User: How does a nanobody get a hold on a mostly helical surface where oily and aromatic side chains lie among charged and polar ones? The target is an HPr family phosphocarrier protein from Caldalkalibacillus.

Target sequence: MEVVTEIYPVKKLNYQQLIQLSSIANRFASYIVIKKETFEVNAKSILALSVLPTIEGKYEIIAFGKDAKEAVDTLEYFLSNTTNQSAM

Starting nanobody: QVQLAETGGGLVQPGGARTLSCAASESVDDFIVMGWYRQAPGKPRELVAEIWLGDVANYGDSLKGRFTISRDNAANTVNLQMNNLAPEDTALYYCNAVRFRSGSKESYWGQGTQVTVSS

Folding the sequences together gives this model.
Amino acid sequence: MEVVTEIYPVKKLNYQQLIQLSSIANRFASYIVIKKETFEVNAKSILALSVLPTIEGKYEIIAFGKDAKEAVDTLEYFLSNTTNQSAM
Amino acid sequence: QVQLAETGGGLVQPGGARTLSCAASESVDDFIVMGWYRQAPGKPRELVAEIWLGDVANYGDSLKGRFTISRDNAANTVNLQMNNLAPEDTALYYCNAVRFRSGSKESYWGQGTQVTVSS
């Protein structure tokens, strides 16, 4: 099953948030891609995520698999909460 | 139906420590995030700490360095270690757990456990 969503973070994503995103993504069986402009990267790989631009604007989350809906909903929820939170 | 049970509340002296535990009726790994909130009389409920799948923790702004949240899969609990407690930490502490099922957000709350810090 393929699920796609668009996310518009109000803050730039920093490296710590990419690590957190990767950790969460690895809990799901689905194949998960983060797309930003012309970059498409495996969300489960922190090395791959490190090449994403850290600029504001639209991100797409695309998941393929049996838990794809839950994976996308979880990552969308995480990113929405992260854009409204202070750093630790 | 998911049930959350808080334990560990009570009276404590200023400067003291306390560990709160939240036991869940389903695996703690079923939830994308579990956390602790608190509410003092006449104040809004506020985030104390939350822990996400992958063991990523976030903390409320006013609680830096004094509180630690952890997941204990063996005990099936999410724990809040509170150190250097002060009277302003007096509140009813609630456990919260969130998951997605069939495209819907499910949010569950415990009944709360009272922590009272008195001099």
């Amino acid at each position: 099953m393929e699920v796609v969503t668009e996310i518009y973070p109000v803050k730039k994503l920093n490296y710590q948030q990419l690590i957190q995103l990767s950790s969460i993504a690895n809990r799901f069986a689905s194949y998960i891609v983060i797309k930003k402009e012309t970059f498409e990267v495996n969300a489960k790989s922190i090395l791959a995520l490190s090449v994403l631009p850290t600029i504001e604007g639209k991100y797409e989350i695309i998941a393929f698999g049996k838990d794809a809906k839950e994976a996308v909903d979880t990552l969308e929820y995480f990113l929405s909460n992260t854009t409204n939170q202070s750093a630790m | 139906q998911v049930q959350l049970a808080e334990t560990g509340g009570g009276l404590v002296q200023p400067g003291g420590a306390r560990t709160l535990s939240c036991a869940a009726s389903e695996s703690v790994d079923d939830f994308i995030v579990m956390g602790w909130y608190r509410q003092a009389p006449g104040k809004p409920r506020e985030l104390v700490a939350e822990i996400w799948l992958g063991d990523v923790a976030n903390y409320g702004d006013s609680l830096k360095g004094r509180f630690t949240i952890s997941r204990d899969n063996a005990a099936n609990t999410v724990n809040l270690q509170m150190n250097n407690l002060a009277p302003e930490d007096t509140a009813l502490y609630y456990c919260n757990a969130v998951r997605f099922r069939s495209g819907s957000k499910e949010s569950y709350w415990g009944q709360g456990t009272q922590v009272t810090v008195s001099s």

Advisor: In general, it has to cover the nonpolar patches without burying polar groups that have no partner. The starting design has no reliable modelled position on this target. All structures and changes in binding here are computed, and none is measured. Numbering runs sequentially along each chain, without an antibody scheme.

User: What happens with glycine in place of the binder's Asp29, in CDR1, and asparagine in place of Lys105, in CDR3?

Advisor: The pair underperforms in silico, so the start remains the working design. Both substitutions remove a charge, but neither version docks convincingly, leaving no contacts to explain the result.

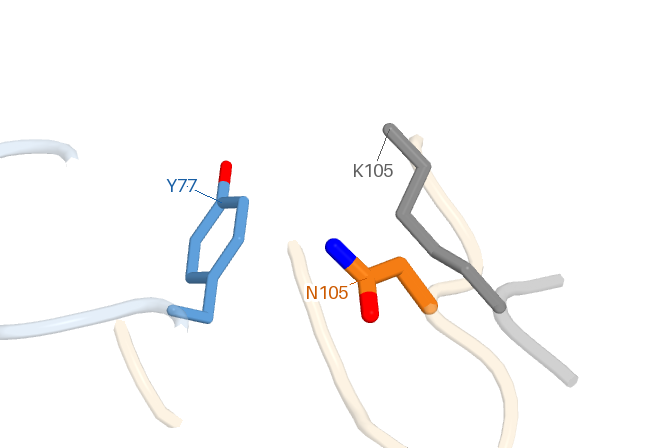
Asparagine in place of Lys105 near the target's Tyr77, with the old side chain gray, the new one orange and target residues blue. Each close-up shows one of several predicted models, with close polar atoms joined by dashes; the text goes by what most predictions agree on, which may be fewer bonds.

User: And threonine in place of Ala57, in CDR2?

Advisor: It outperforms the start by a wide margin in silico and becomes the working design. The nanobody now has a credible placement, with Thr57 just brushing the target's Gln20. So faint a contact hardly explains the gain; the branched side chain may instead steady the backbone.

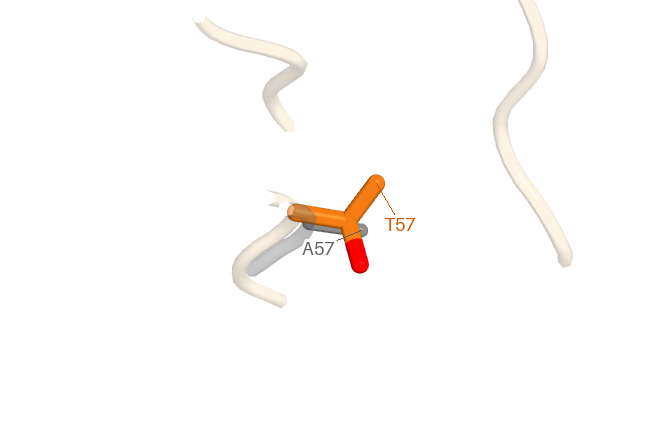
Threonine in place of Ala57, with no target residue close enough to be drawn.

User: What about glycine in place of Phe100, in CDR3?

Advisor: In silico, this step badly underperforms the working design. The phenyl ring rests against the target's Asp73, Thr74 and Tyr77. Glycine removes that surface and probably loosens the loop, and the docking becomes uncertain.

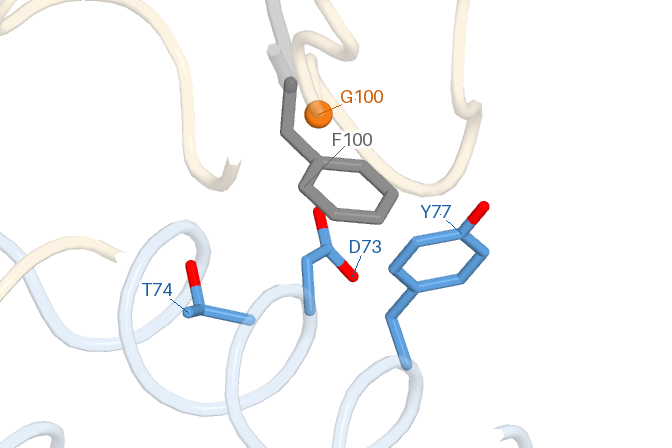
Glycine in place of Phe100, with the target's Asp73, Thr74 and Tyr77.

User: How does phenylalanine in place of Ile32, in CDR1, fare?

Advisor: It underperforms heavily in silico. Ile32 sits against the target's Thr74 and Tyr77, whereas the variant has no dependable placement. The ring may be too bulky for that space.

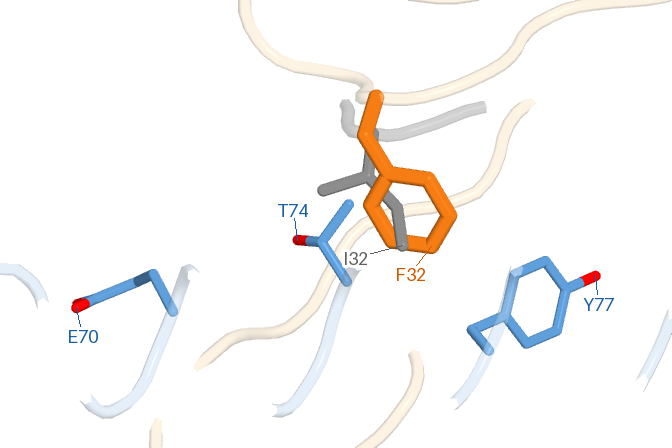
Phenylalanine in place of Ile32, with the target's Glu70, Thr74 and Tyr77.

User: Suppose valine goes in place of Phe100.

Advisor: The result underperforms by a long way in silico. The ring's contacts with the target's Asp73, Thr74 and Tyr77 give way to an unresolved docking. Valine is nonpolar too, so reach and flatness seem to matter as well as oiliness.

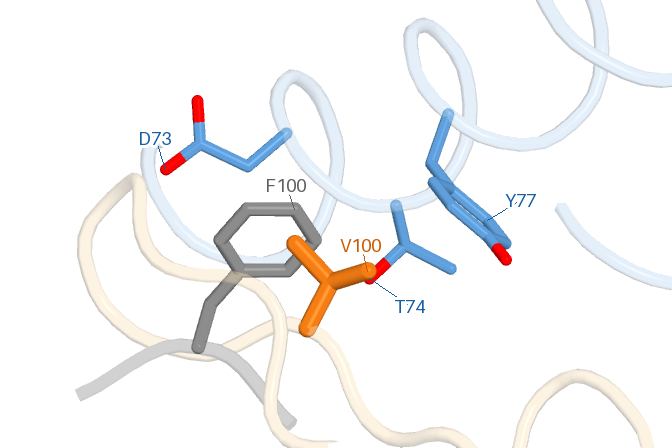
Valine in place of Phe100, with the target's Asp73, Thr74 and Tyr77.

User: And glutamate in place of Phe100?

Advisor: Glutamate underperforms severely in silico, and the complex cannot be placed reliably. Besides removing the ring, it would bring a negative charge near the target's Asp73, which may add repulsion.

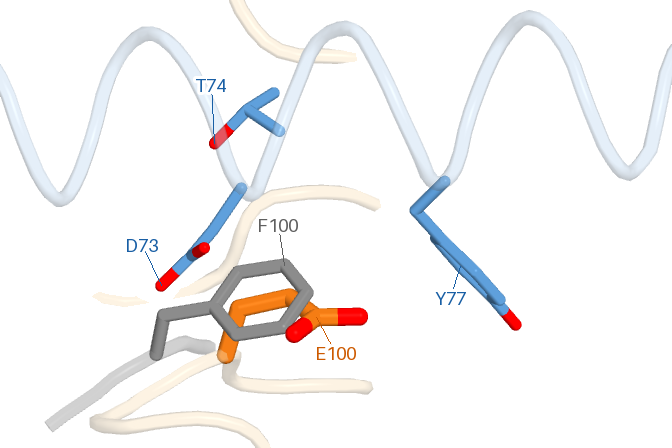
Glutamate in place of Phe100, with the target's Asp73, Thr74 and Tyr77.

User: What does leucine in place of Ile32 do?

Advisor: It greatly underperforms in silico. Isoleucine's fit against the target's Thr74 and Tyr77 is lost, along with any trustworthy docking. The two are isomers, with leucine branching farther from the backbone, so shape is the likely issue.

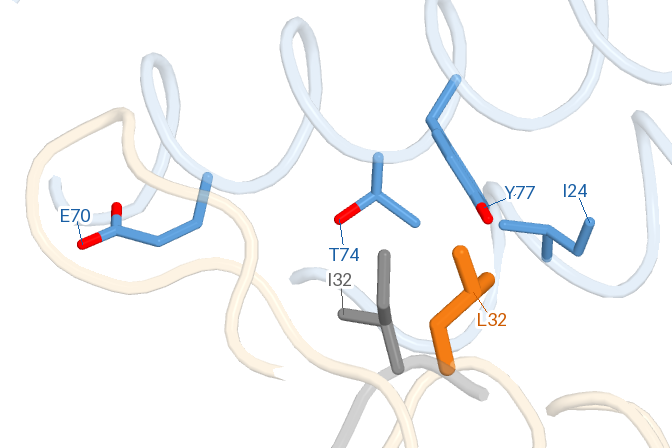
Leucine in place of Ile32, with the target's Ile24, Glu70, Thr74 and Tyr77.

User: What about leucine in place of Asn58, in CDR2?

Advisor: This step outperforms the working design in silico and is carried forward. Asn58 grazes the target's Gln20 and Phe78; leucine keeps those light contacts and also reaches Thr82. A nonpolar side chain may suit the edge of Phe78 better than an amide that prefers water.

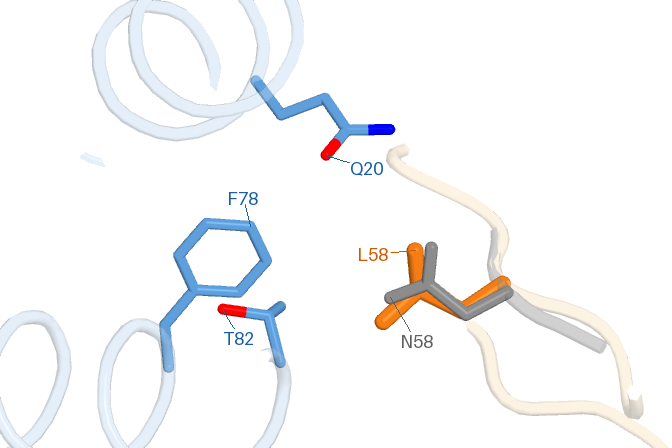
Leucine in place of Asn58, with the target's Gln20, Phe78 and Thr82.

User: How about glutamine in place of Ile32, together with asparagine in place of Leu53, in CDR2?

Advisor: Together they underperform in silico. Gln32 keeps the target's Thr74 but loses Tyr77. Leu53 nestles against the target's Ile24, Arg27 and Phe28, while asparagine only skims Ile24 and Arg27. The binder's Val33 and Trp52 gain packing on Tyr77 and Thr74, respectively, without making up the difference. Lost nonpolar contact is a plausible cause, though neither substitution can be singled out.

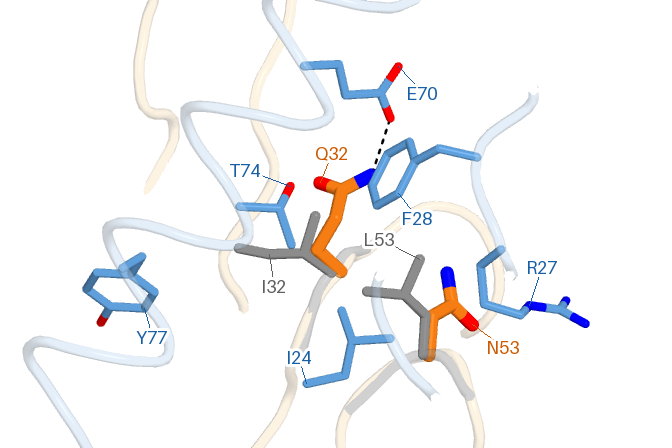
Asparagine in place of Leu53 and glutamine in place of Ile32, with the target's Ile24, Arg27, Phe28, Glu70, Thr74 and Tyr77.

User: And arginine in place of Val98, in CDR3?

Advisor: Arginine underperforms in silico. Like valine, it lies against the target's Tyr77, and it even adds a hydrogen bond to that residue. The contacts alone do not explain the decline, but confining a long, charged side chain may cost more than the bond returns.

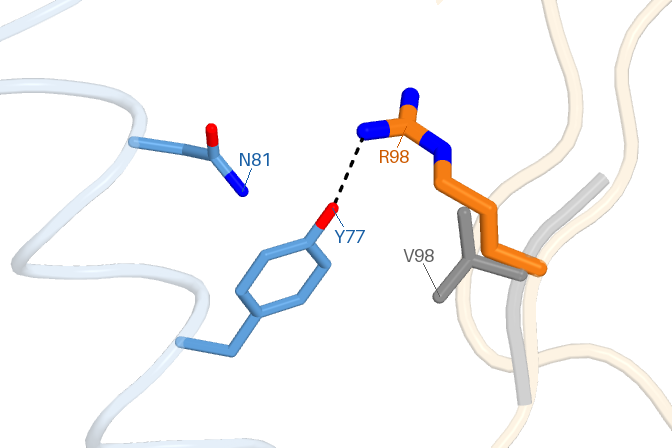
Arginine in place of Val98, with the target's Tyr77 and Asn81.

User: What follows from alanine in place of Val33, in CDR1, plus valine in place of Phe100?

Advisor: In silico, the combination underperforms sharply. Ala33 gives up valine's light touch on the target's Tyr77, and Val100 retains Asp73 but not Thr74 or Tyr77. Val100 alone already does great harm in an earlier step, so alanine's share is unclear.

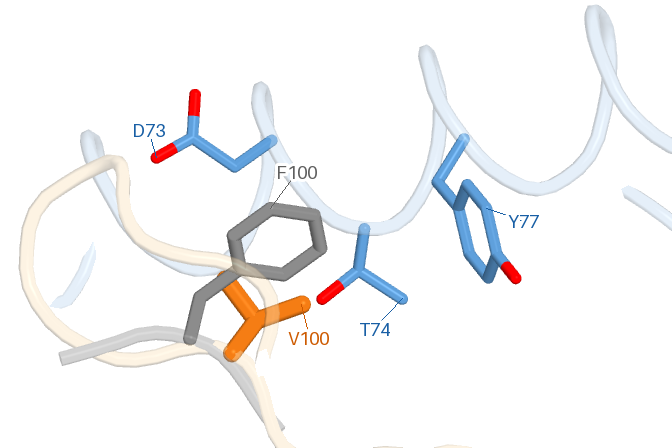
Valine in place of Phe100, with the target's Asp73, Thr74 and Tyr77.

User: What about serine in place of both Gly54, in CDR2, and Gly103, in CDR3?

Advisor: That design underperforms drastically in silico. Gly54 lightly meets the target's Ser23 and Arg27, and Gly103 its Lys69 and Asp73; with the serines, no convincing placement remains. Either loop might need a backbone turn that comes most easily to glycine, but the pair cannot show which.

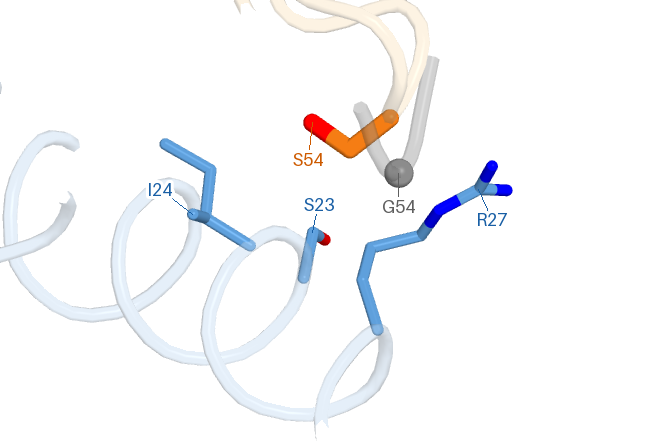
Serine in place of Gly54, with the target's Ser23, Ile24 and Arg27.

User: And methionine in place of Gly54?

Advisor: Methionine underperforms in silico. It makes fuller contact with the target's Ser23 and Arg27, and the binder's Leu58 settles against Thr82. However, the binder's Ile32 loses its packing on Tyr77, and Leu53 on Ile24. The added bulk seems to shift the nanobody off more useful nonpolar contacts.

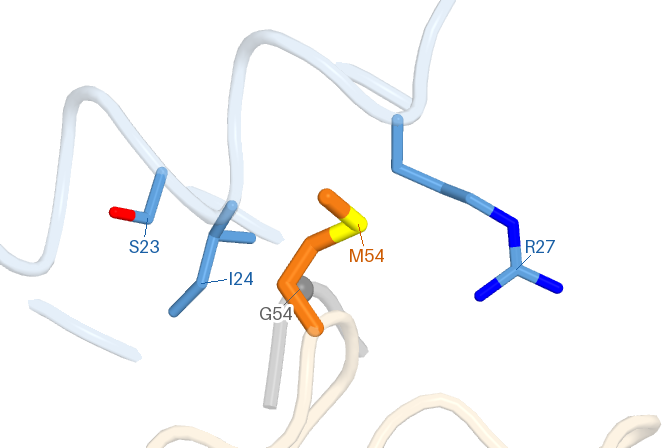
Methionine in place of Gly54, with the target's Ser23, Ile24 and Arg27.

User: How does asparagine in place of Phe100 do?

Advisor: It underperforms the working design in silico. Asparagine only brushes the target's Glu70, Asp73 and Thr74, and misses Tyr77. Its small amide may be tolerable beside these polar residues, yet it apparently cannot replace the ring's broad face.

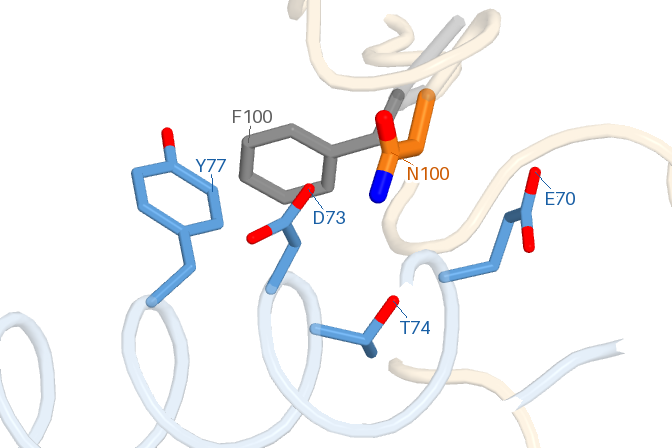
Asparagine in place of Phe100, with the target's Glu70, Asp73, Thr74 and Tyr77.

User: What about valine in place of Ile32, with isoleucine in place of Leu53?

Advisor: The pair outperforms the working design in silico, and both substitutions are kept. Val32 holds the target's Thr74 while letting go of Tyr77, and Ile53 covers Ile24, Arg27 and Phe28 as leucine does. No added contact accounts for the gain. Both side chains are nonpolar and branch next to the backbone, which may give a snugger fit, but the credit cannot be divided.

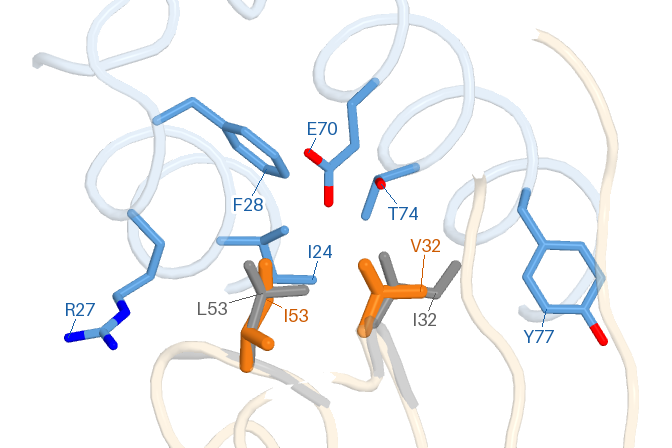
Isoleucine in place of Leu53 and valine in place of Ile32, with the target's Ile24, Arg27, Phe28, Glu70, Thr74 and Tyr77.

User: And glycine in place of Val98?

Advisor: This step underperforms in silico. Valine leans on the target's Tyr77, whereas glycine makes no lasting contact, and firmer packing of the binder's Leu58 on Thr82 does not compensate. Taken with the arginine result, this suggests a compact nonpolar side chain suits the position.

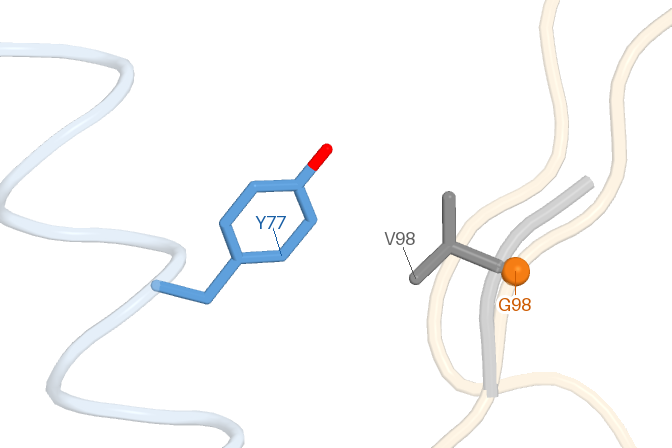
Glycine in place of Val98, with the target's Tyr77.

User: What happens with threonine in place of Phe100?

Advisor: Threonine underperforms by a large margin in silico. It stays against the target's Asp73 and forms a hydrogen bond to Thr74, but loses Tyr77. The bond appears to be a poor trade for the ring's packing.

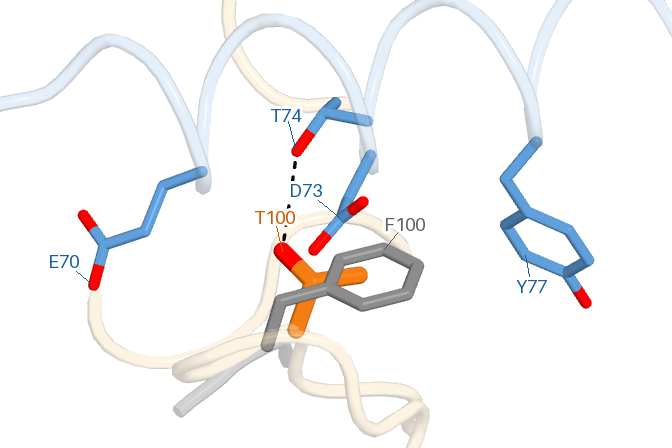
Threonine in place of Phe100, with the target's Glu70, Asp73, Thr74 and Tyr77.

User: Which design comes out best overall?

Advisor: The one carrying Val32, Ile53, Thr57 and Leu58. It far outperforms the start in silico and has a confidently predicted interface.

Final sequence: QVQLAETGGGLVQPGGARTLSCAASESVDDFVVMGWYRQAPGKPRELVAEIWIGDVTLYGDSLKGRFTISRDNAANTVNLQMNNLAPEDTALYYCNAVRFRSGSKESYWGQGTQVTVSS

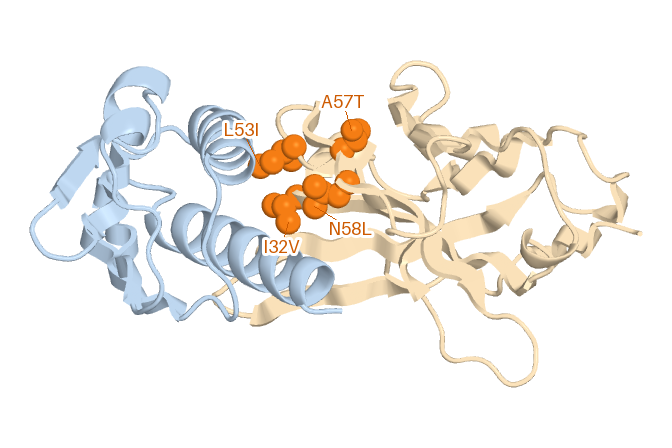
The whole final complex, with the target pale blue, the binder pale orange and the side chains that differ from the start as orange spheres.

User: So what does this target want from a binder?

Advisor: The predictions favor nonpolar cover for its helices. The target's Tyr77 is the hub, met by the binder's Val33, Trp52, Val98, Phe100 and Lys105. Trp52 also spans the target's Ile24, Thr74 and Phe78, the binder's Val56 meets Gln20 and Ile24, and its Glu50 forms a hydrogen bond to Asn81, though no step tests those binder positions.

On the binder, the predictions favor phenylalanine at 100, over the target's Asp73, Thr74 and Tyr77, since every replacement tried underperforms. They favor compact, branched nonpolar side chains at 32 and 98, an aliphatic one at 53 against the target's Ile24, Arg27 and Phe28, and threonine and leucine at 57 and 58. They argue against phenylalanine or leucine at 32, bulk at 54, replacing the glycines at 54 and 103 together, and swapping a well-fitted nonpolar side chain for a polar one that offers a hydrogen bond.